Fitting a nanobody to a Herbaspirillum DUF1566 protein

A surface that mixes charges, exposed backbone and aromatic rings poses an awkward problem: a binder must cover the greasy parts while replacing the water it strips from the polar ones. Our site, on a DUF1566 domain-containing protein from an unclassified Herbaspirillum, is such a surface.

The target sequence: MILLDKMPVAIGHGERYAGLILGTGEHRSHHVILLPGEASRVSWQAAHQWSLERGGDLPTRRELALLLANRRECFQEGCYWSGEKFSIDSLYAWNQFFCTGTQYNDHVSNSMMARAIRRVAVDE

The starting nanobody: QVQLQESGGGLVQPGGSLRLSCAASGFTISDYDMSWVRQAPGEGREWVSDISKIGGRTYYADSVKGRFTIARDNVKNTLYLLMDSLKSDDTAVYYCARWGKNEFGSEYVDYWGQGTQVTVSS

Co-folded model of the target and the binder:
Amino acid sequence: MILLDKMPVAIGHGERYAGLILGTGEHRSHHVILLPGEASRVSWQAAHQWSLERGGDLPTRRELALLLANRRECFQEGCYWSGEKFSIDSLYAWNQFFCTGTQYNDHVSNSMMARAIRRVAVDE
Amino acid sequence: QVQLQESGGGLVQPGGSLRLSCAASGFTISDYDMSWVRQAPGEGREWVSDISKIGGRTYYADSVKGRFTIARDNVKNTLYLLMDSLKSDDTAVYYCARWGKNEFGSEYVDYWGQGTQVTVSS
């Protein structure tokens, strides 16, 4: 167990606290914790499966933006898959380029990197 | 109550063909993205093919492209995997999967079938 001063949640070995996503009324605010490990050269489906095997999930676009802001040092210069598919064509999924922070949608067959996160809801 | 029931697996010689079916109940199959996923003994899951709810567009893993065809029959509410030119490497339990979203907006398989065994041996 790694104890961080003033950290609002418990952080395990190799994990990194990435910050808080504010709720939107239908969705409670939650803490984002970056899990250790990285997948390279994976399709979206492989990335999704890999993230589950780590005990986590692929980040949403909002969570990727938070990771860029708070934990950029944990990412290579390249594209990382999000857990969100493109709403107009579900054979495409969103990703984020960590050099610029630009978010793109690309065909799920493309090879990209992935990292996994876990979430802790804010109690009231 | 959502259910997915696979069928059509069996023993087949290399080069042979099979058609897998996944009967869906409790939901309309055309409203969801659906996938076929396989798992060989002692190995991780391999995502074989997808069919999109929007326009029925399809995707295939490189390992099966040109040999397998995903299709759905909206009248029978059934997903299919037509497998041709089968190889020993295709031996696995084949599952159908329905995609939904978790409460955070990320894609998530919310229902799995029980699986059907495909065995390709000489």

All structures and binding effects here are computed, not measured. Numbering is sequential along each chain rather than by an antibody scheme.

At the start, CDR1 and CDR2 meet the target loop around Lys85 and Ser90, the framework leans on a helix, and CDR3 reaches from target Trp44 to His30. Edits are always to the binder, and each design is compared with the parent, the best design so far.

Should D33Y/F104N/E107Q bind worse than the parent? Prediction: yes, far worse. In the parent, binder Asp33 forms a salt bridge with target Lys85, Phe104 rests against target His30 and Arg119, and Glu107 hydrogen-bonds to target backbone. The variant has no reliable modelled position, so the damage cannot be assigned to one edit.

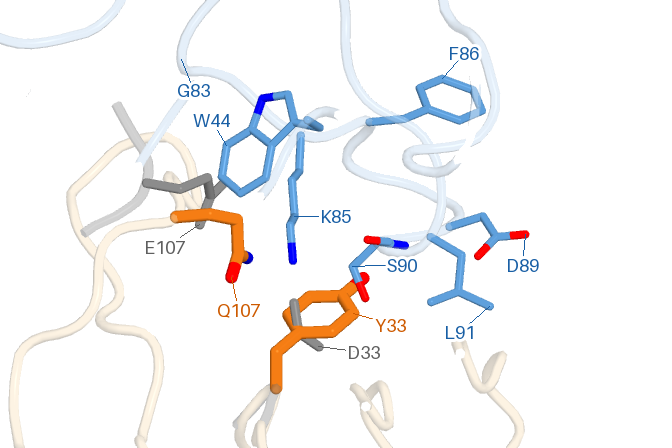
E107Q and D33Y overlaid on the parent's pose near target Trp44, Lys85 and Ser90, with old side chains gray, new ones orange and target residues blue. Only one of the repeated predictions is pictured each time, with dashes for its possible hydrogen bonds; some don't hold up in repeat predictions, and the text doesn't count them.

Does F104Y/E107D outperform the parent? Prediction: yes, it does. Binder Tyr104 keeps a ring against target His30 and Arg119. The shorter Asp107 retains hydrogen bonds to the backbone of target Gly83 and Lys85 but lets go of His48 and Glu84. Binder Trp99 now also meets target Lys85, while binder Ser52 loses its bond to target Ser90. These trades do not clearly explain the gain. Both edits carry forward.

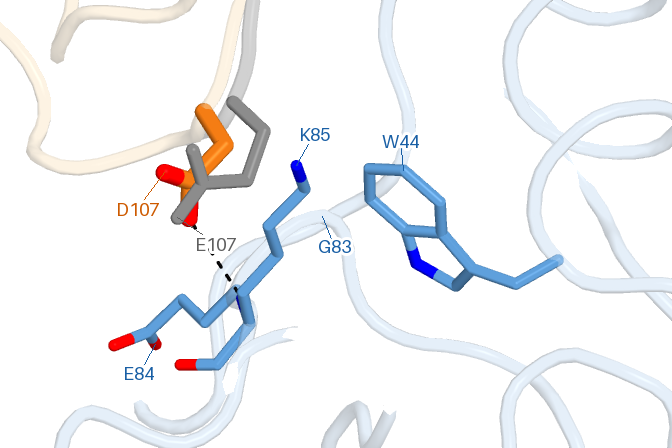
E107D beside target Trp44, Gly83, Glu84 and Lys85.

Is S52K/Y104F worse at binding than the parent? Prediction: yes, much worse, with no dependable pose. The starting binder accommodates Phe104, so suspicion falls on Lys52, a long, charged residue replacing a serine that only grazes target Ser90.

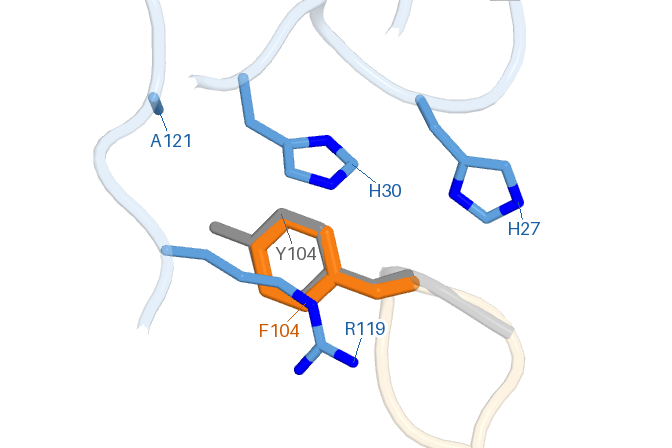
Y104F near target His27, His30 and Arg119.

Should we expect R57K to weaken binding? Prediction: no, it is about the same. Lysine preserves arginine's salt bridge to target Asp89 and its contact with target Leu91, suggesting that either long, positive side chain serves. The parent keeps Arg57.

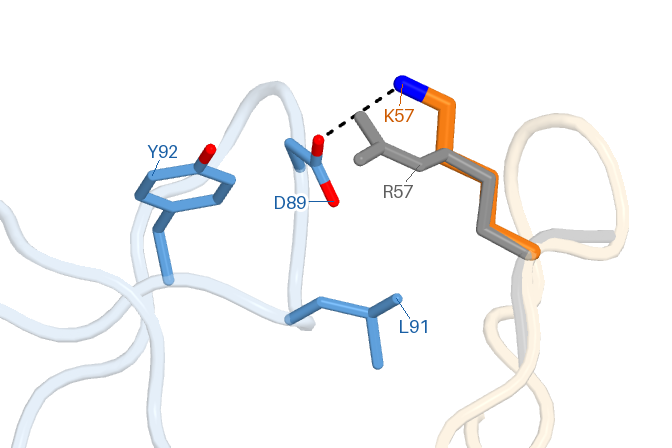
R57K beside target Asp89, Leu91 and Tyr92.

Does Y59N/S106Y bind better than the parent? Prediction: no, it falls far short and cannot be placed with confidence. The parent's Tyr59 covers target Leu91, His107 and Ser109, while its Ser106 hydrogen-bonds to target Asp57, Arg119 and the Leu58 backbone. Removing a ring from the first patch and forcing one into the second could both hurt.

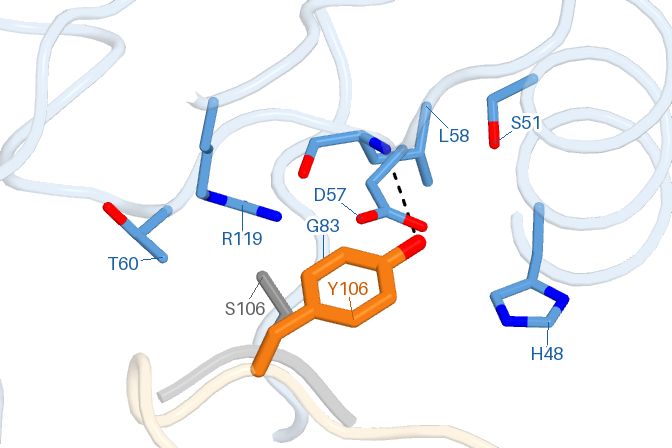
S106Y among target Asp57, Leu58, Thr60 and Arg119.

Is S106Y/D107N a poorer binder than the parent? Prediction: yes, far poorer, again without a trustworthy pose. The recurrence of binder Tyr106 suggests crowding, although neutralizing binder Asp107 beside target Lys85 may also contribute.

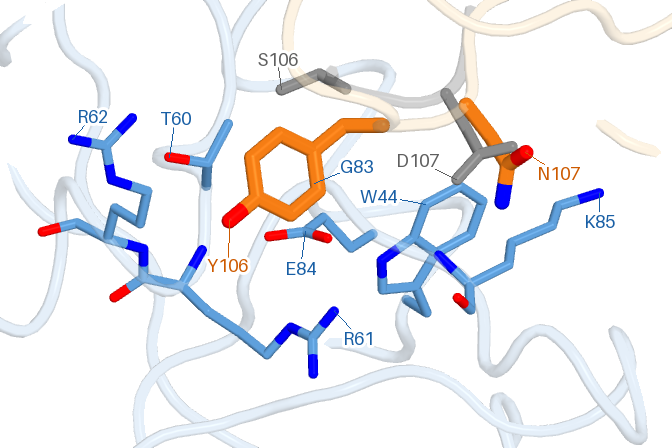
S106Y/D107N overlaid on the parent's pose near target Trp44, Thr60, Gly83 and Lys85.

Should Y59W bind worse than the parent? Prediction: no, it should bind better. The ring trades target Leu91, His107 and Ser109 for Gln45 and Val108. The broader indole plausibly fits better between the target's helix and loop. This lone edit earns the credit and carries forward.

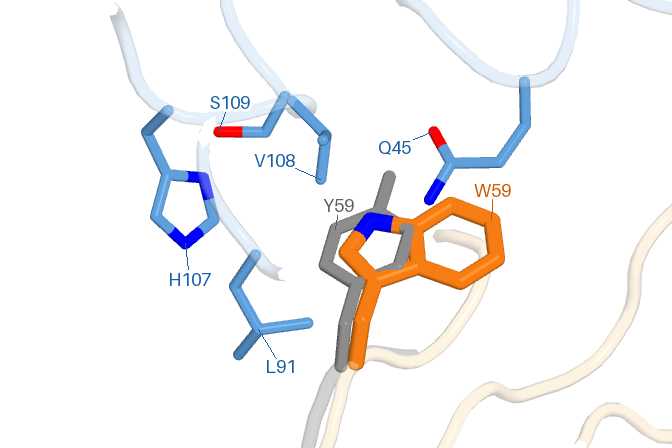
Y59W among target Gln45, Leu91, His107, Val108 and Ser109.

Does G105S outperform the parent? Prediction: no, it underperforms badly, and no convincing pose emerges. Binder Gly105 only brushes target His27, Thr60 and Glu84. There may be no room for a side chain, or CDR3 may need a bend that glycine makes easily.

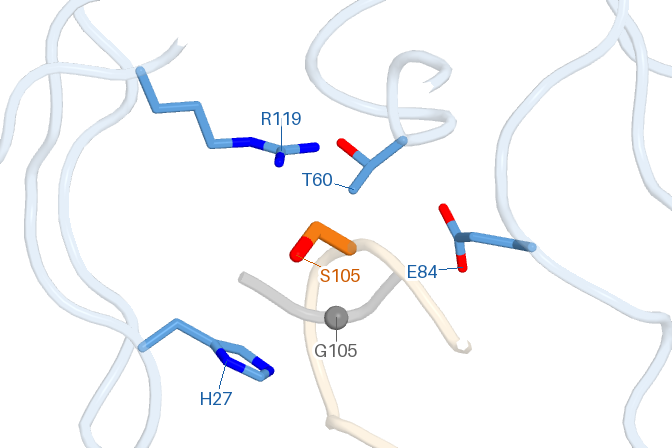
G105S overlaid on the parent's pose near target His27, Thr60, Glu84 and Arg119.

Is D50R/R57K/S106M worse at binding than the parent? Prediction: yes, far worse, with its placement uncertain. R57K alone makes little difference in the earlier design, which points to its companions. Arg50 reverses the charge of a residue that hydrogen-bonds to target Gln45, and Met106 brings greasy bulk where serine bonds to target Asp57.

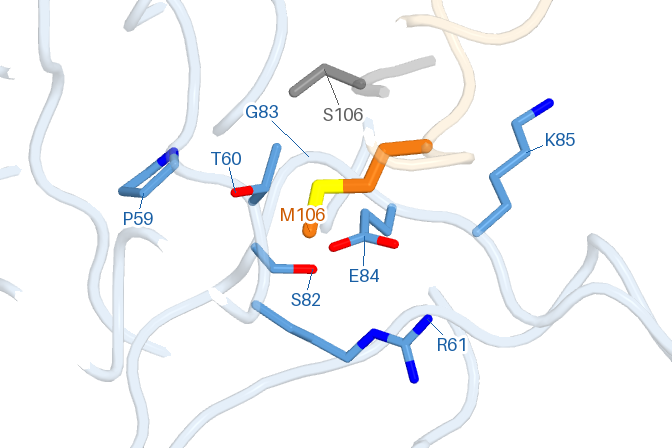
S106M overlaid on the parent's pose near target Pro59, Thr60 and Gly83.

Should W59Y/W99E bind less well than the parent? Prediction: yes, far less well. Binder Trp99 lies against target Trp44, His48 and Lys85. Glu99 exchanges that packing for a salt bridge to the lysine, while binder Asp33 loses its own. The missing indole probably matters, but Tyr59 also undoes an earlier gain and leaves target Gln45.

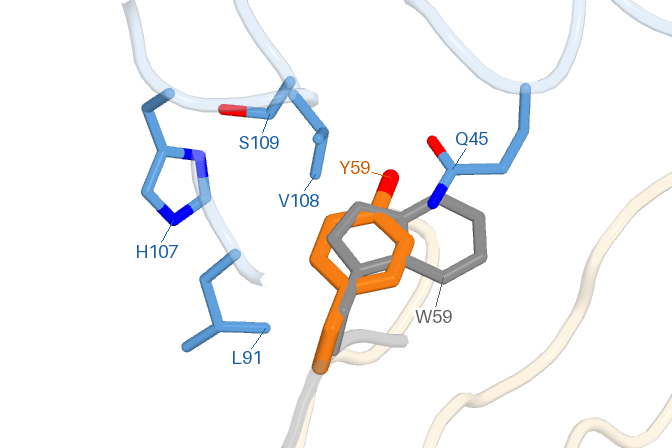
W59Y near target Gln45, His107, Val108 and Ser109.

Does Y32A/W59Y/Y104F improve on the parent's binding? Prediction: no, it underperforms. Binder Phe104 keeps the same partners, but Tyr59 gives up target Gln45 and Val108. Binder position 32 has no lasting target contact either way, yet neighbouring Asp33 loses its bridge to target Lys85, so Tyr32 may support CDR1.

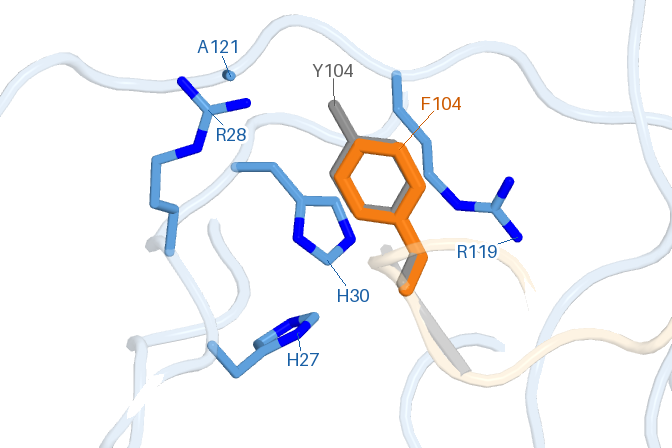
Y104F beside target His27, Arg28, His30 and Arg119.

Is D50E/G100A/S106N worse at binding than the parent? Prediction: no, it is better. Binder Glu50 keeps its hydrogen bond to target Gln45 and, being longer, also forms a salt bridge with Lys85. Binder Asn106 still bonds to target Asp57 and the Leu58 backbone, losing Arg119 but meeting Thr60. Binder Ala100 makes no persistent target contact. Elsewhere, binder Trp47 gains target Gln49, and binder Ser52 engages target Ser90 and Leu91. The added bridge is a plausible cause, but no edit is isolated. All three carry forward.

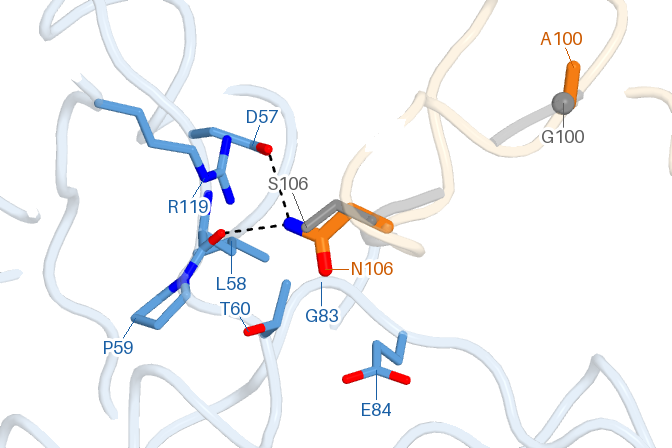
S106N and G100A with target Asp57, Leu58, Thr60 and Gly83.

Should we expect R57L/W59L/N106I to weaken binding? Prediction: yes, greatly. The aliphatic replacements still touch the target, but Leu57 loses the bridge to target Asp89, Leu59 misses target Gln45, and Ile106 drops the bonds to target Asp57 and Leu58. Framework contacts with the helix also recede. Greasy contact seems a poor substitute for these polar pairings.

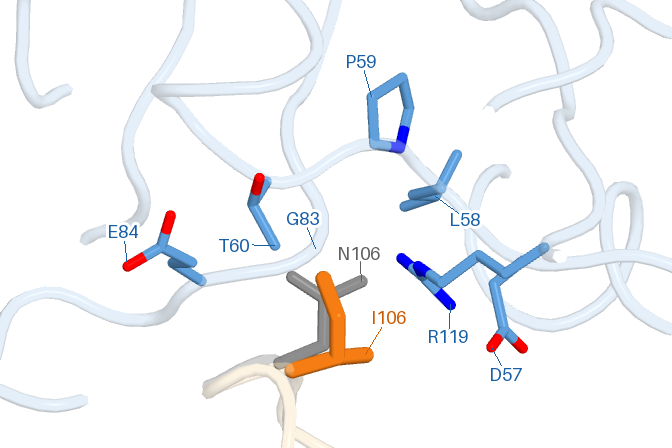
N106I among target Asp57, Leu58, Thr60 and Gly83.

Does D33H outperform the parent? Prediction: no, it underperforms by a wide margin. Histidine touches target Ser90 but loses both the hydrogen bond to it and the salt bridge to target Lys85. Binder Glu50 picks up a bond to that serine, while binder Trp47 and Ser52 lose packing. As a lone edit, this is good evidence that the model favors a carboxylate here.

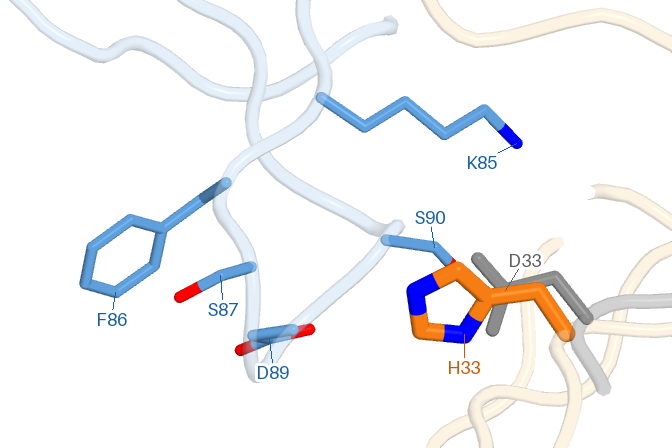
D33H beside target Lys85, Asp89 and Ser90.

Is W59Y/E103D/N106S a poorer binder than the parent? Prediction: yes, it is poorer. Binder Asp103 loses the backbone hydrogen bond to target His27. However, Tyr59 keeps the tryptophan's partners and Ser106 regains target Arg119 while leaving Thr60, so contacts explain the decline only partly.

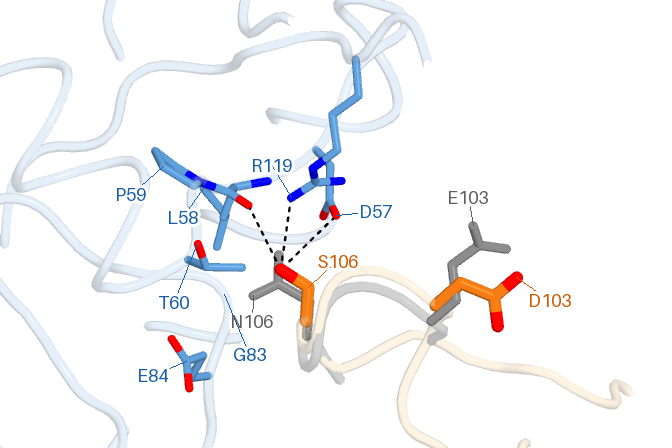
N106S and E103D with target Asp57, Leu58, Thr60 and Arg119.

Should K53S/W99A/N106T bind worse than the parent? Prediction: yes, far worse. Binder Ala99 cannot reach target Trp44, His48 or Lys85, and binder Asp33 again loses its salt bridge. Binder Thr106 keeps target Asp57 but misses the Leu58 backbone, while binder Lys53 has little contact to lose. Removing the indole is the likeliest cause, though it is never tested alone.

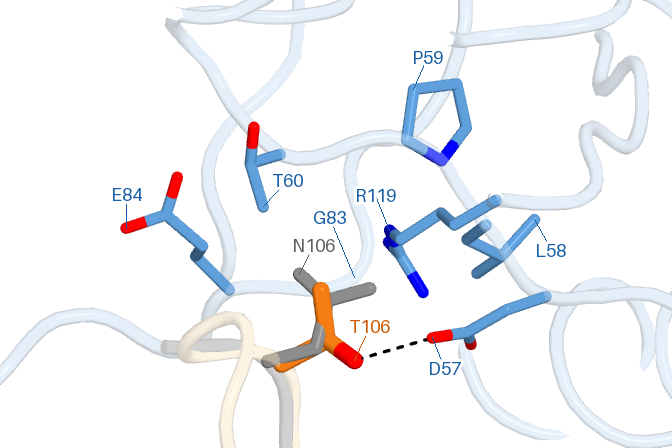
N106T among target Asp57, Leu58, Thr60 and Gly83.

The best design overall is D50E/Y59W/G100A/F104Y/S106N/E107D. It has a confidently modelled interface and is predicted to bind far better than the start.

Its sequence: QVQLQESGGGLVQPGGSLRLSCAASGFTISDYDMSWVRQAPGEGREWVSEISKIGGRTWYADSVKGRFTIARDNVKNTLYLLMDSLKSDDTAVYYCARWAKNEYGNDYVDYWGQGTQVTVSS

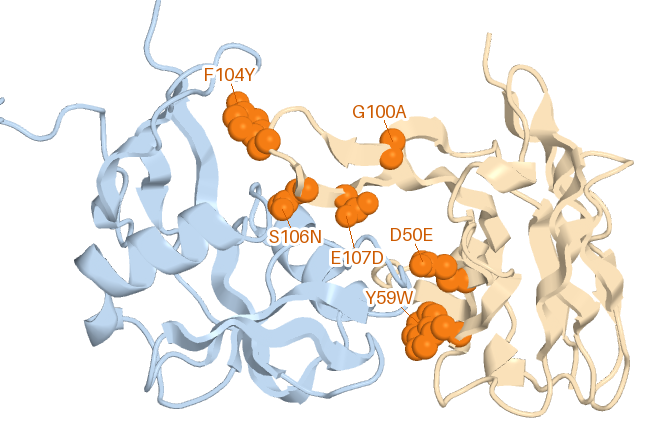
The final complex, with the target pale blue, the binder pale orange and side chains that differ from the start as orange spheres.

The predictions favor acidic binder residues around target Lys85: Asp33 most clearly, with Glu50 sharing the lysine and Asp107 holding the nearby backbone. Opposite target Asp89, they accept either arginine or lysine at binder position 57.

They also favor broad rings on the binder: Trp59 against target Gln45 and Val108, Trp99 against target Trp44 and His48, and Tyr104 against target His30 and Arg119. Within CDR3, they prefer glycine at 105 and a compact hydrogen-bonding residue at 106, asparagine or serine, that reaches target Asp57 and the Leu58 backbone.

The clearest things to avoid in the binder are losing the acid at 33 and adding a side chain at 105. On the weaker evidence of combined edits, the predictions also disfavor bulky or greasy residues at 106, positive charges at 50 or 52, and removing the ring at 99.